The target, a PTS EIIB type-2 domain-containing protein from Bacillota: MAKLDGKKILACCANGAGSSLMMELAIQKVTKRHNIKPAELTHCPISEGQSAAKNYDVVFCSKAFAANFENLGGNTVVIPLKNVMSDKEIEEGLQAAGLLD

The starting design, a minibinder of 92 residues: SLERTVRDLAAEFDRAWDALDGSRRSRRRAARAERRLGRALRRLLRRRGTESEFARAALRELEEVERTADPDRPNPAAIETFQFAFAVLGLN

This is the structural model for those sequences.
């Protein structure tokens, strides 16, 4: 099974409820495609993300905010995205991180 | 067409964002591109109708981007809102 299975995933969003939900749906599309069941998939505002990120195995965010996550301690994998709505880019990021292996 | 206008403005928005170099001129260019693209996206959404919840949410988020726009610097949060609006409009 993929390394991402059973892991905790955070989507850090700058924006309102509609865009946050669509971003989560894009992530969910990829996890379902790969038969992955995360222990948790949730979102939070960017302003809370730096402190919250330490409690998650994987963090997705826009590339525009990637600097907010550069100096996390621990084992959290941060995947910055050029297009946060792109399930293709989400899948590619997970593959590059070895999380779909 | 309005769709072509949106695509041209998105290309300029991307170029302006990539050209940011800390100068006031580069920040003002990006802020202008942001406002122009946001306006065009709102117009296109209204023309196509906002009957879906995602379309209504996209319009509300675009209106917030406009309300909080700063002519002297671009807002990185607008990038996500524009990507959301593009997805809702099927422009990718």
């Amino acid at each position: 099974m993929a390394k991402l299975d059973g892991k905790k995933i955070l989507a850090c969003c700058a924006n309102g409820a509609g865009s946050s939900l669509m971003m989560e749906l894009a992530i969910q599309k990829v996890t379902k495609r790969h038969n992955i069941k995360p222990a948790e998939l949730t979102h939070c505002p960017i302003s809370e993300g730096q402190s919250a990120a330490k409690n998650y195995d994987v963090v997705f965010c826009s590339k525009a905010f990637a600097a907010n996550f550069e100096n996390l301690g621990g084992n959290t994998v941060v995947i910055p995205l050029k297009n946060v709505m792109s399930d293709k880019e989400i899948e590619e990021g997970l593959q590059a991180a070895g999380l779909l292996d | 067409s309005l769709e072509r206008t949106v695509r041209d403005l998105a290309a300029e928005f991307d170029r302006a964002w990539d050209a940011l170099d800390g100068s006031r001129r580069s920040r003002r260019r990006a802020a202008r591109a942001e406002r122009r693209l946001g306006r065009a996206l709102r117009r296109l959404l209204r023309r196509r109708g906002t009957e879906s919840e995602f379309a209504r949410a996209a319009l509300r988020e675009l209106e917030e981007v406009e309300r909080t726009a700063d002519p002297d610097r671009p807002n990185p949060a607008a990038i996500e809102t524009f990507q959301f609006a593009f997805a809702v409009l099927g422009l990718n």

The site centres on the target's stretch from Cys13 to Ser19, which leads into a helix bearing Leu21, Met22 and Leu25. Target Ser62, Phe65 and the loop from Lys82 to Met85 complete it. The binder meets this surface with its third and fourth helices. All structures here are computed, and every effect on binding is judged from a predicted interface, not measured.

Problem: What happens with E80F, an aromatic ring in place of an acid in the binder's fourth helix?

Solution: The swap is predicted to be neutral and is not kept. Binder Glu80 touches target Cys13, Ala14 and Ser62 and hydrogen bonds to the Ala14 backbone. Phe80 gives up that bond but also reaches target Cys12, Ile46, Phe65 and Val84. Elsewhere, binder Glu61 gains a bond to the target's Gly18 backbone, while binder Ala77 and Thr81 lose theirs to target Asn15. Gains and losses may cancel.

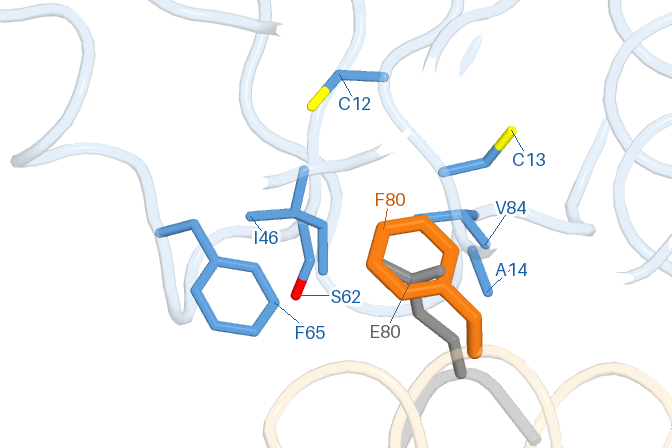
E80F, with the old side chain gray, the new one orange, and target residues including Cys12, Ile46 and Phe65 blue. Each close-up shows one of several predicted models, with close polar atoms joined by dashes; the text follows the consensus of the predictions, so the two can differ.

Problem: How does the binder fare with F13Y/F54L, in its first and third helices?

Solution: Predicted affinity falls. Binder position 13 has no steady target contact in either form. Binder Phe54, however, lies across target Leu21, Met22 and Leu25, and the smaller Leu54 reaches only Met22. Reduced cover of this hydrophobic patch is the likelier cause.

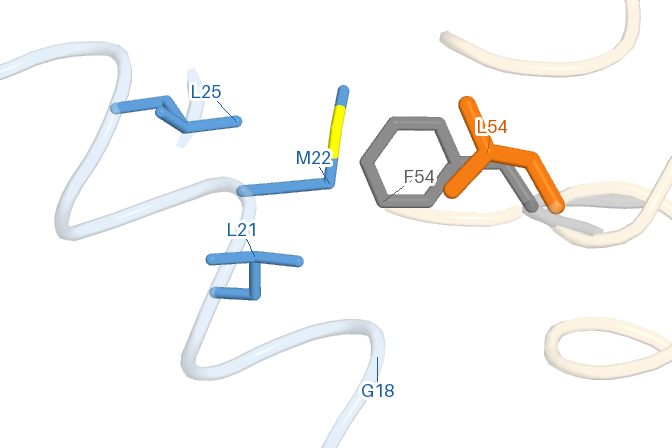
F54L beside target Leu21, Met22 and Leu25.

Problem: What does E61V/N92S do, changing the third helix and the binder's last residue?

Solution: The modelled interaction gets weaker. Binder Glu61 rests against target Gly16 and hydrogen bonds to the backbone and side chain of Ser19, whereas Val61 only grazes Asn15 and Gly16. Binder Ser92 loses a faint contact with target Asn83, and binder Glu80 leaves target Ser62 and bonds to Ser19. Valine's inability to replace the polar contacts probably matters most, though the swaps are not separated.

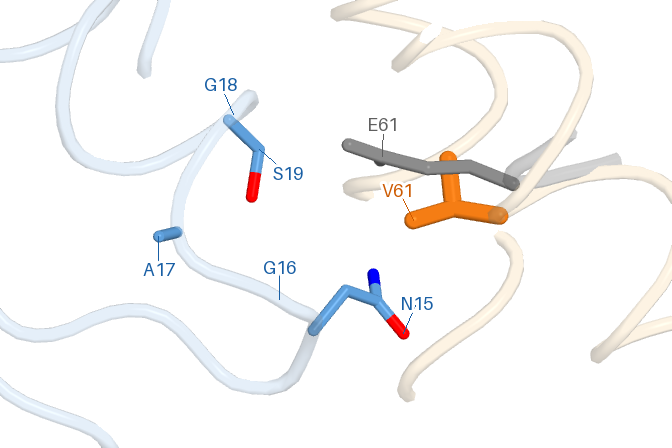
E61V next to the target stretch from Asn15 to Ser19.

Problem: Suppose both of those binder glutamates become hydrophobic, as E61W/E80L. What follows?

Solution: Predicted affinity falls sharply, and the binder can no longer be placed reliably. Neither new side chain can accept hydrogen bonds as the glutamates could at target Ser19 and Ala14. Since phenylalanine is tolerated at binder position 80, suspicion leans toward the bulky Trp61.

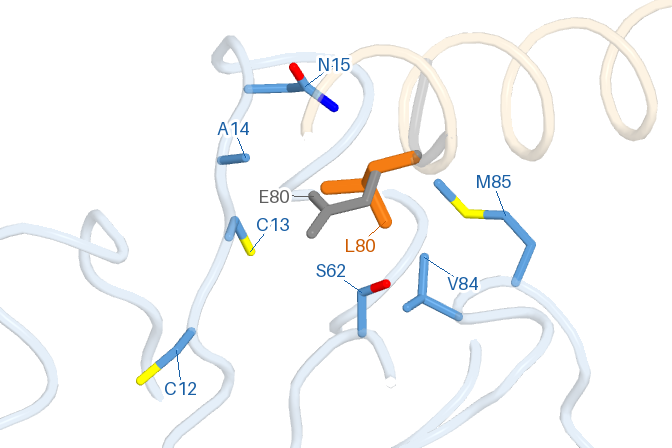
E80L laid onto the earlier design's pose, near target Cys13, Ala14 and Ser62.

Problem: Does W17Y, in the binder's first helix, make a difference?

Solution: It is predicted to be harmless, but offers no gain and is set aside. Neither ring makes steady contact with the target, which fits the unchanged result.

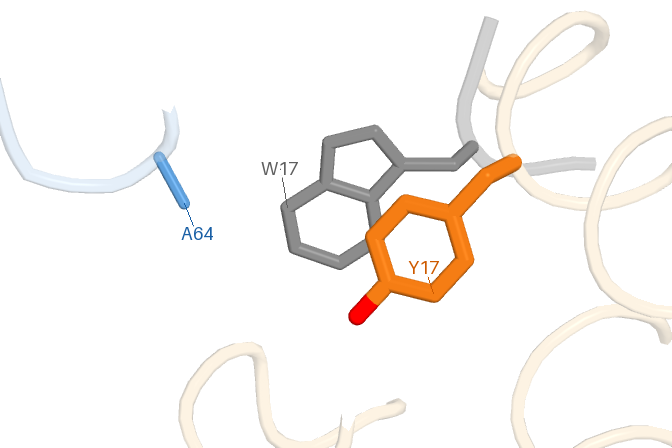
W17Y, shown with target Ala64.

Problem: What comes of enlarging a small residue in the fourth helix with A87Y?

Solution: This candidate is expected to be a weaker binder. Binder Ala87 touches target Met85. Tyr87 keeps that contact and adds Met22, but binder Phe54 loses touch with target Leu25. The added bulk may unsettle the packing next door.

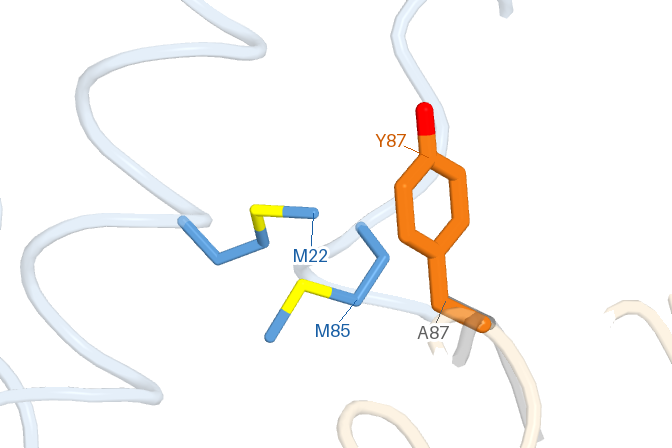
A87Y with target Met22 and Met85.

Problem: And P76Y, early in the same helix?

Solution: The swap is predicted to be deleterious. Binder Pro76 and Tyr76 both lean on target Phe65, so the contacts do not explain it. Proline often suits the first turn of a helix, and its rigidity may be missed.

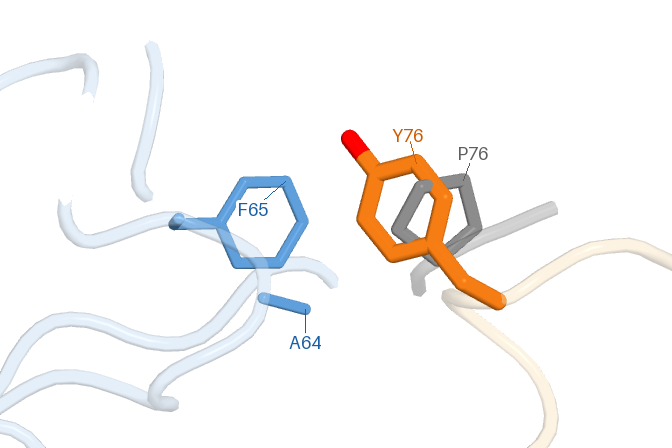
P76Y near target Ala64 and Phe65.

Problem: Q83L exchanges an amide in the fourth helix for a hydrocarbon of similar size. What is the effect?

Solution: The modelled interaction gets much weaker. Binder Gln83 hydrogen bonds to the backbone of target Lys82 and Val84 while resting against Asn83. With Leu83, no dependable bound arrangement emerges. Leucine's side chain cannot satisfy exposed backbone groups, which suggests that the glutamine anchors the binder to this loop.

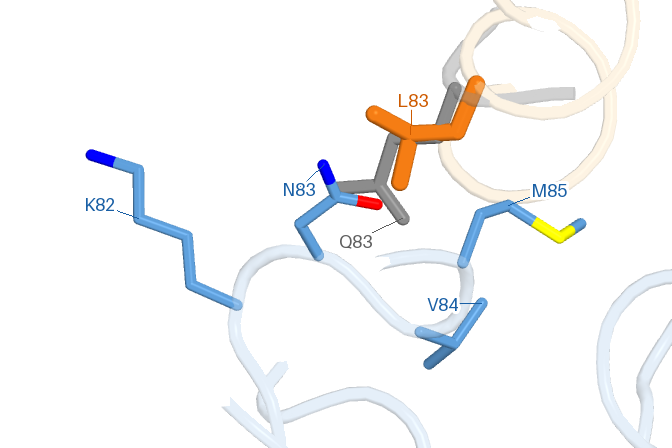
Q83L at the target loop from Lys82 to Met85.

Problem: What if binder position 80 keeps its charge but shortens, as E80D?

Solution: Predicted affinity drops. Asp80 retains contact with target Cys13 and Ala14, including the backbone bond, and exchanges packing against Ser62 for a hydrogen bond to it. Binder Glu61 also gains contact with target Asn15. These small shifts offer no clear reason for the decline.

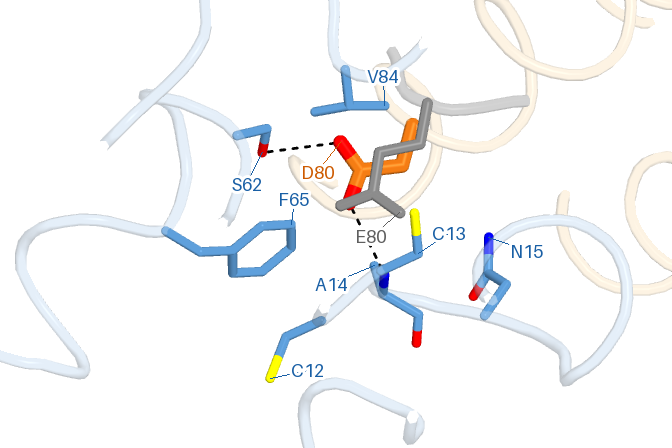
E80D among target Cys13, Ala14 and Ser62.

Problem: How does E61S/F84Y, spanning the third and fourth helices, turn out?

Solution: The pair is predicted to be very harmful, leaving the binder's placement uncertain. In the current lead, still the starting design, Phe84 nestles against target Gly18, Ser19, Met22 and Met85. An added hydroxyl may not fit there, and binder Ser61 may be too short to reach target Ser19. Either swap could be responsible.

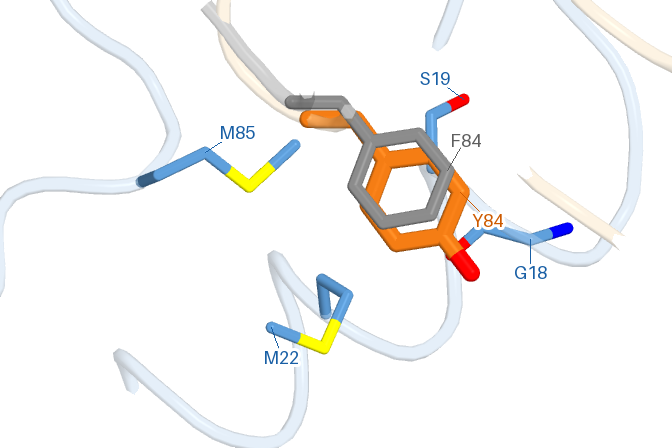
F84Y with target Gly18, Ser19, Met22 and Met85.

Problem: What of A10S/E80D, which joins a first-helix swap to the shorter acid?

Solution: A weaker binder is expected. Binder position 10 has no steady target contact before or after, and Asp80 again bonds to target Ser62 and the Ala14 backbone. The result resembles E80D alone, with no sign that the serine compensates.

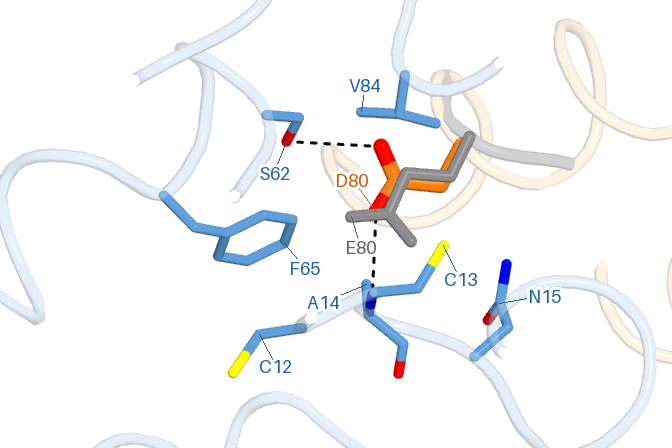
E80D, with target Cys13, Ala14 and Ser62 nearby.

Problem: Where does Q83D/F84Y, changing neighbours in the fourth helix, leave the design?

Solution: Predicted affinity falls steeply, and no trustworthy complex results. Aspartate is shorter than binder Gln83 and cannot donate hydrogen bonds to the target's loop backbone. That could suffice, but binder Tyr84 may also disturb the fit near target Met22 and Met85.

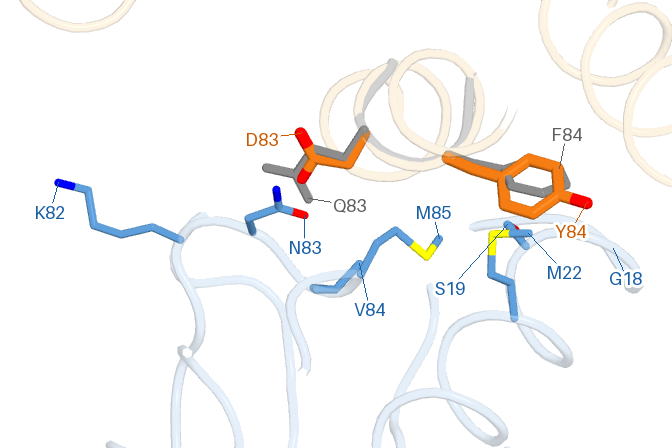
Q83D/F84Y laid onto the earlier design's pose, with target Ser19, Met22 and Lys82 to Met85.

Problem: E80Y/N92Y puts tyrosines in the fourth helix and at the binder's end. What happens?

Solution: The modelled interaction gets stronger, and this candidate becomes the current lead. Binder Tyr80 gives up the bond to target Ala14, bonds to the backbone of Cys12 and Ser62, and extends its packing to Cys12, Met23, Ile46, Phe65 and Val84. Binder Tyr92 lies against target Asn83 and hydrogen bonds to it, where Asn92 only brushed it. As with E80F, binder Glu61 gains the bond to target Gly18, and the bonds to target Asn15 disappear. Either tyrosine, or both, may supply the gain.

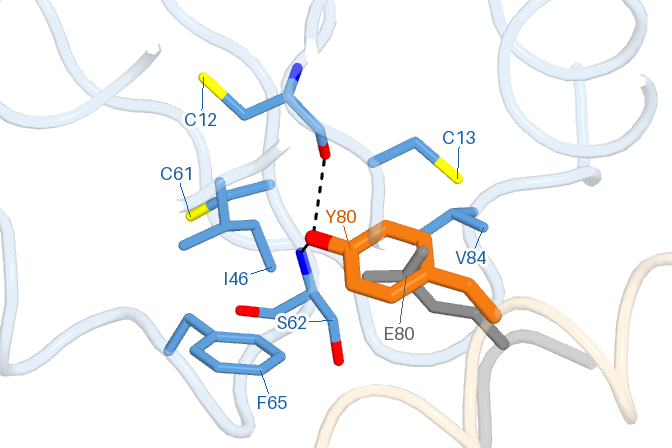
E80Y among target Cys12, Ile46, Ser62, Phe65 and Val84.

Problem: From this lead, what does Y80V do by putting a small branched side chain in place of the ring?

Solution: Predicted affinity rises, and the current lead now carries Val80 with Tyr92. Valine touches only target Ala14, losing the tyrosine's backbone bonds and broad packing, so the contacts do not account for the improvement. Perhaps valine's shape lets the helix seat more comfortably. More contacts need not mean a better design.

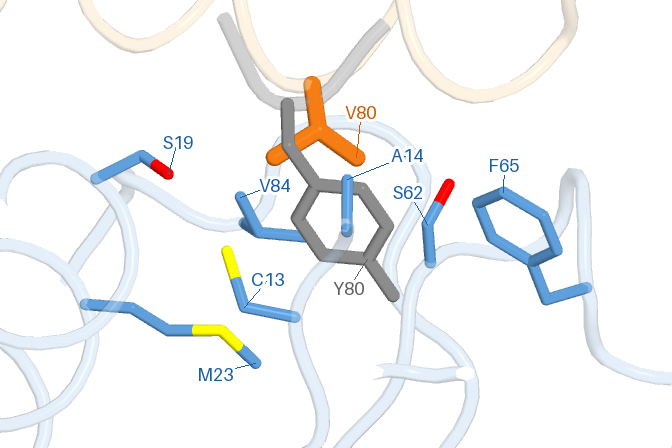
Y80V with target Cys13, Ala14, Ser62 and Phe65.

Problem: What results from F54L/Y92N, which alters the third helix and restores the binder's original last residue?

Solution: The combination is predicted to be harmful. Binder Leu54 keeps target Met22 but loses Leu21 and Leu25, and binder Asn92 has no steady hold on target Asn83. Binder Val88 also loses the contact it makes with target Met22 in the current lead. Both swaps could contribute.

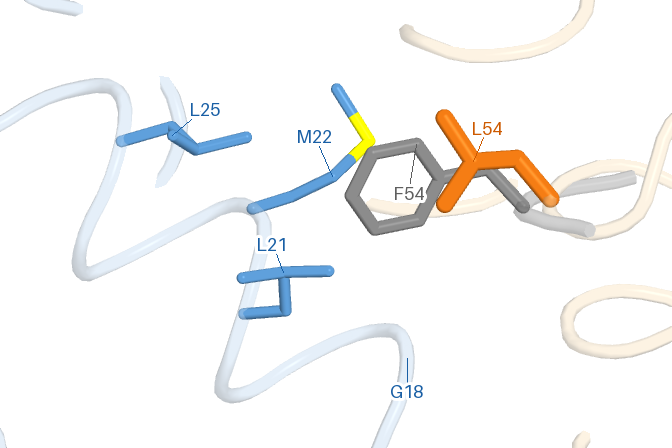
F54L near target Gly18, Leu21, Met22 and Leu25.

Problem: And F54L by itself, with binder Tyr92 left in place?

Solution: The modelled interaction again gets weaker. Contact with target Leu21 and Leu25 is lost, as is that between binder Val88 and target Met22. This isolates the swap: leucine is hydrophobic too, but apparently lacks the breadth to span the patch.

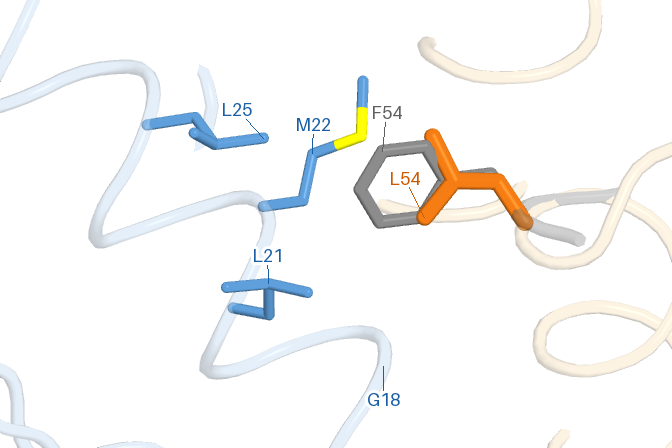
F54L facing target Leu21, Met22 and Leu25.

Problem: How does V80W/Q83M, both in the binder's fourth helix, compare with the current lead?

Solution: It is expected to be a far weaker binder, with no reliable position on the target. Methionine cannot reproduce the bonds from binder Gln83 to target Lys82 and Val84, and tryptophan may be too large beside target Ala14. The result echoes Q83L, though the tryptophan's share is unknown.

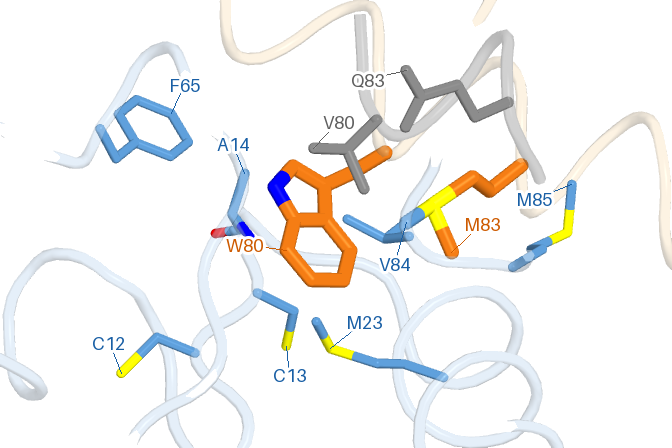
V80W/Q83M with target Cys13, Ala14, Phe65, Val84 and Met85.

The best design overall is E80V/N92Y, predicted to bind far more strongly than the start and modelled with a confident interface: SLERTVRDLAAEFDRAWDALDGSRRSRRRAARAERRLGRALRRLLRRRGTESEFARAALRELEEVERTADPDRPNPAAIVTFQFAFAVLGLY

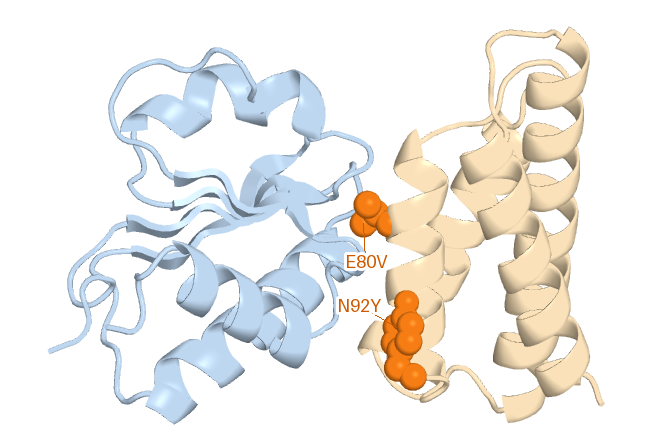
The whole final complex, target pale blue and binder pale orange, with the side chains changed by E80V/N92Y as orange spheres.

Against this target, the predictions favor polar side chains that reach exposed backbone, flanked by well-fitted hydrophobic ones. Binder Gln83 supplies an amide for the backbone of target Lys82 and Val84, and every candidate lacking it fares far worse. Binder Glu61 supplies a long acidic side chain for target Gly18 and Ser19. It also seems worth keeping, although it is only ever replaced alongside another swap.

On the hydrophobic side, the predictions favor the binder's broad Phe54 over target Leu21, Met22 and Leu25, its small Ala87 against target Met85, and its Pro76 against target Phe65. Binder Phe84 sits against target Met22 and Met85, and tyrosine there appears only in pairs that fare badly. At binder position 80, compact valine is preferred to tyrosine despite touching less. Binder Tyr92 adds a hydrogen bond and packing at target Asn83, though its separate worth is untested. The changes to avoid in the binder are leucine at 54, aspartate at 80, tyrosine at 76 or 87, and giving up the hydrogen bonds at 83 or, probably, at 61.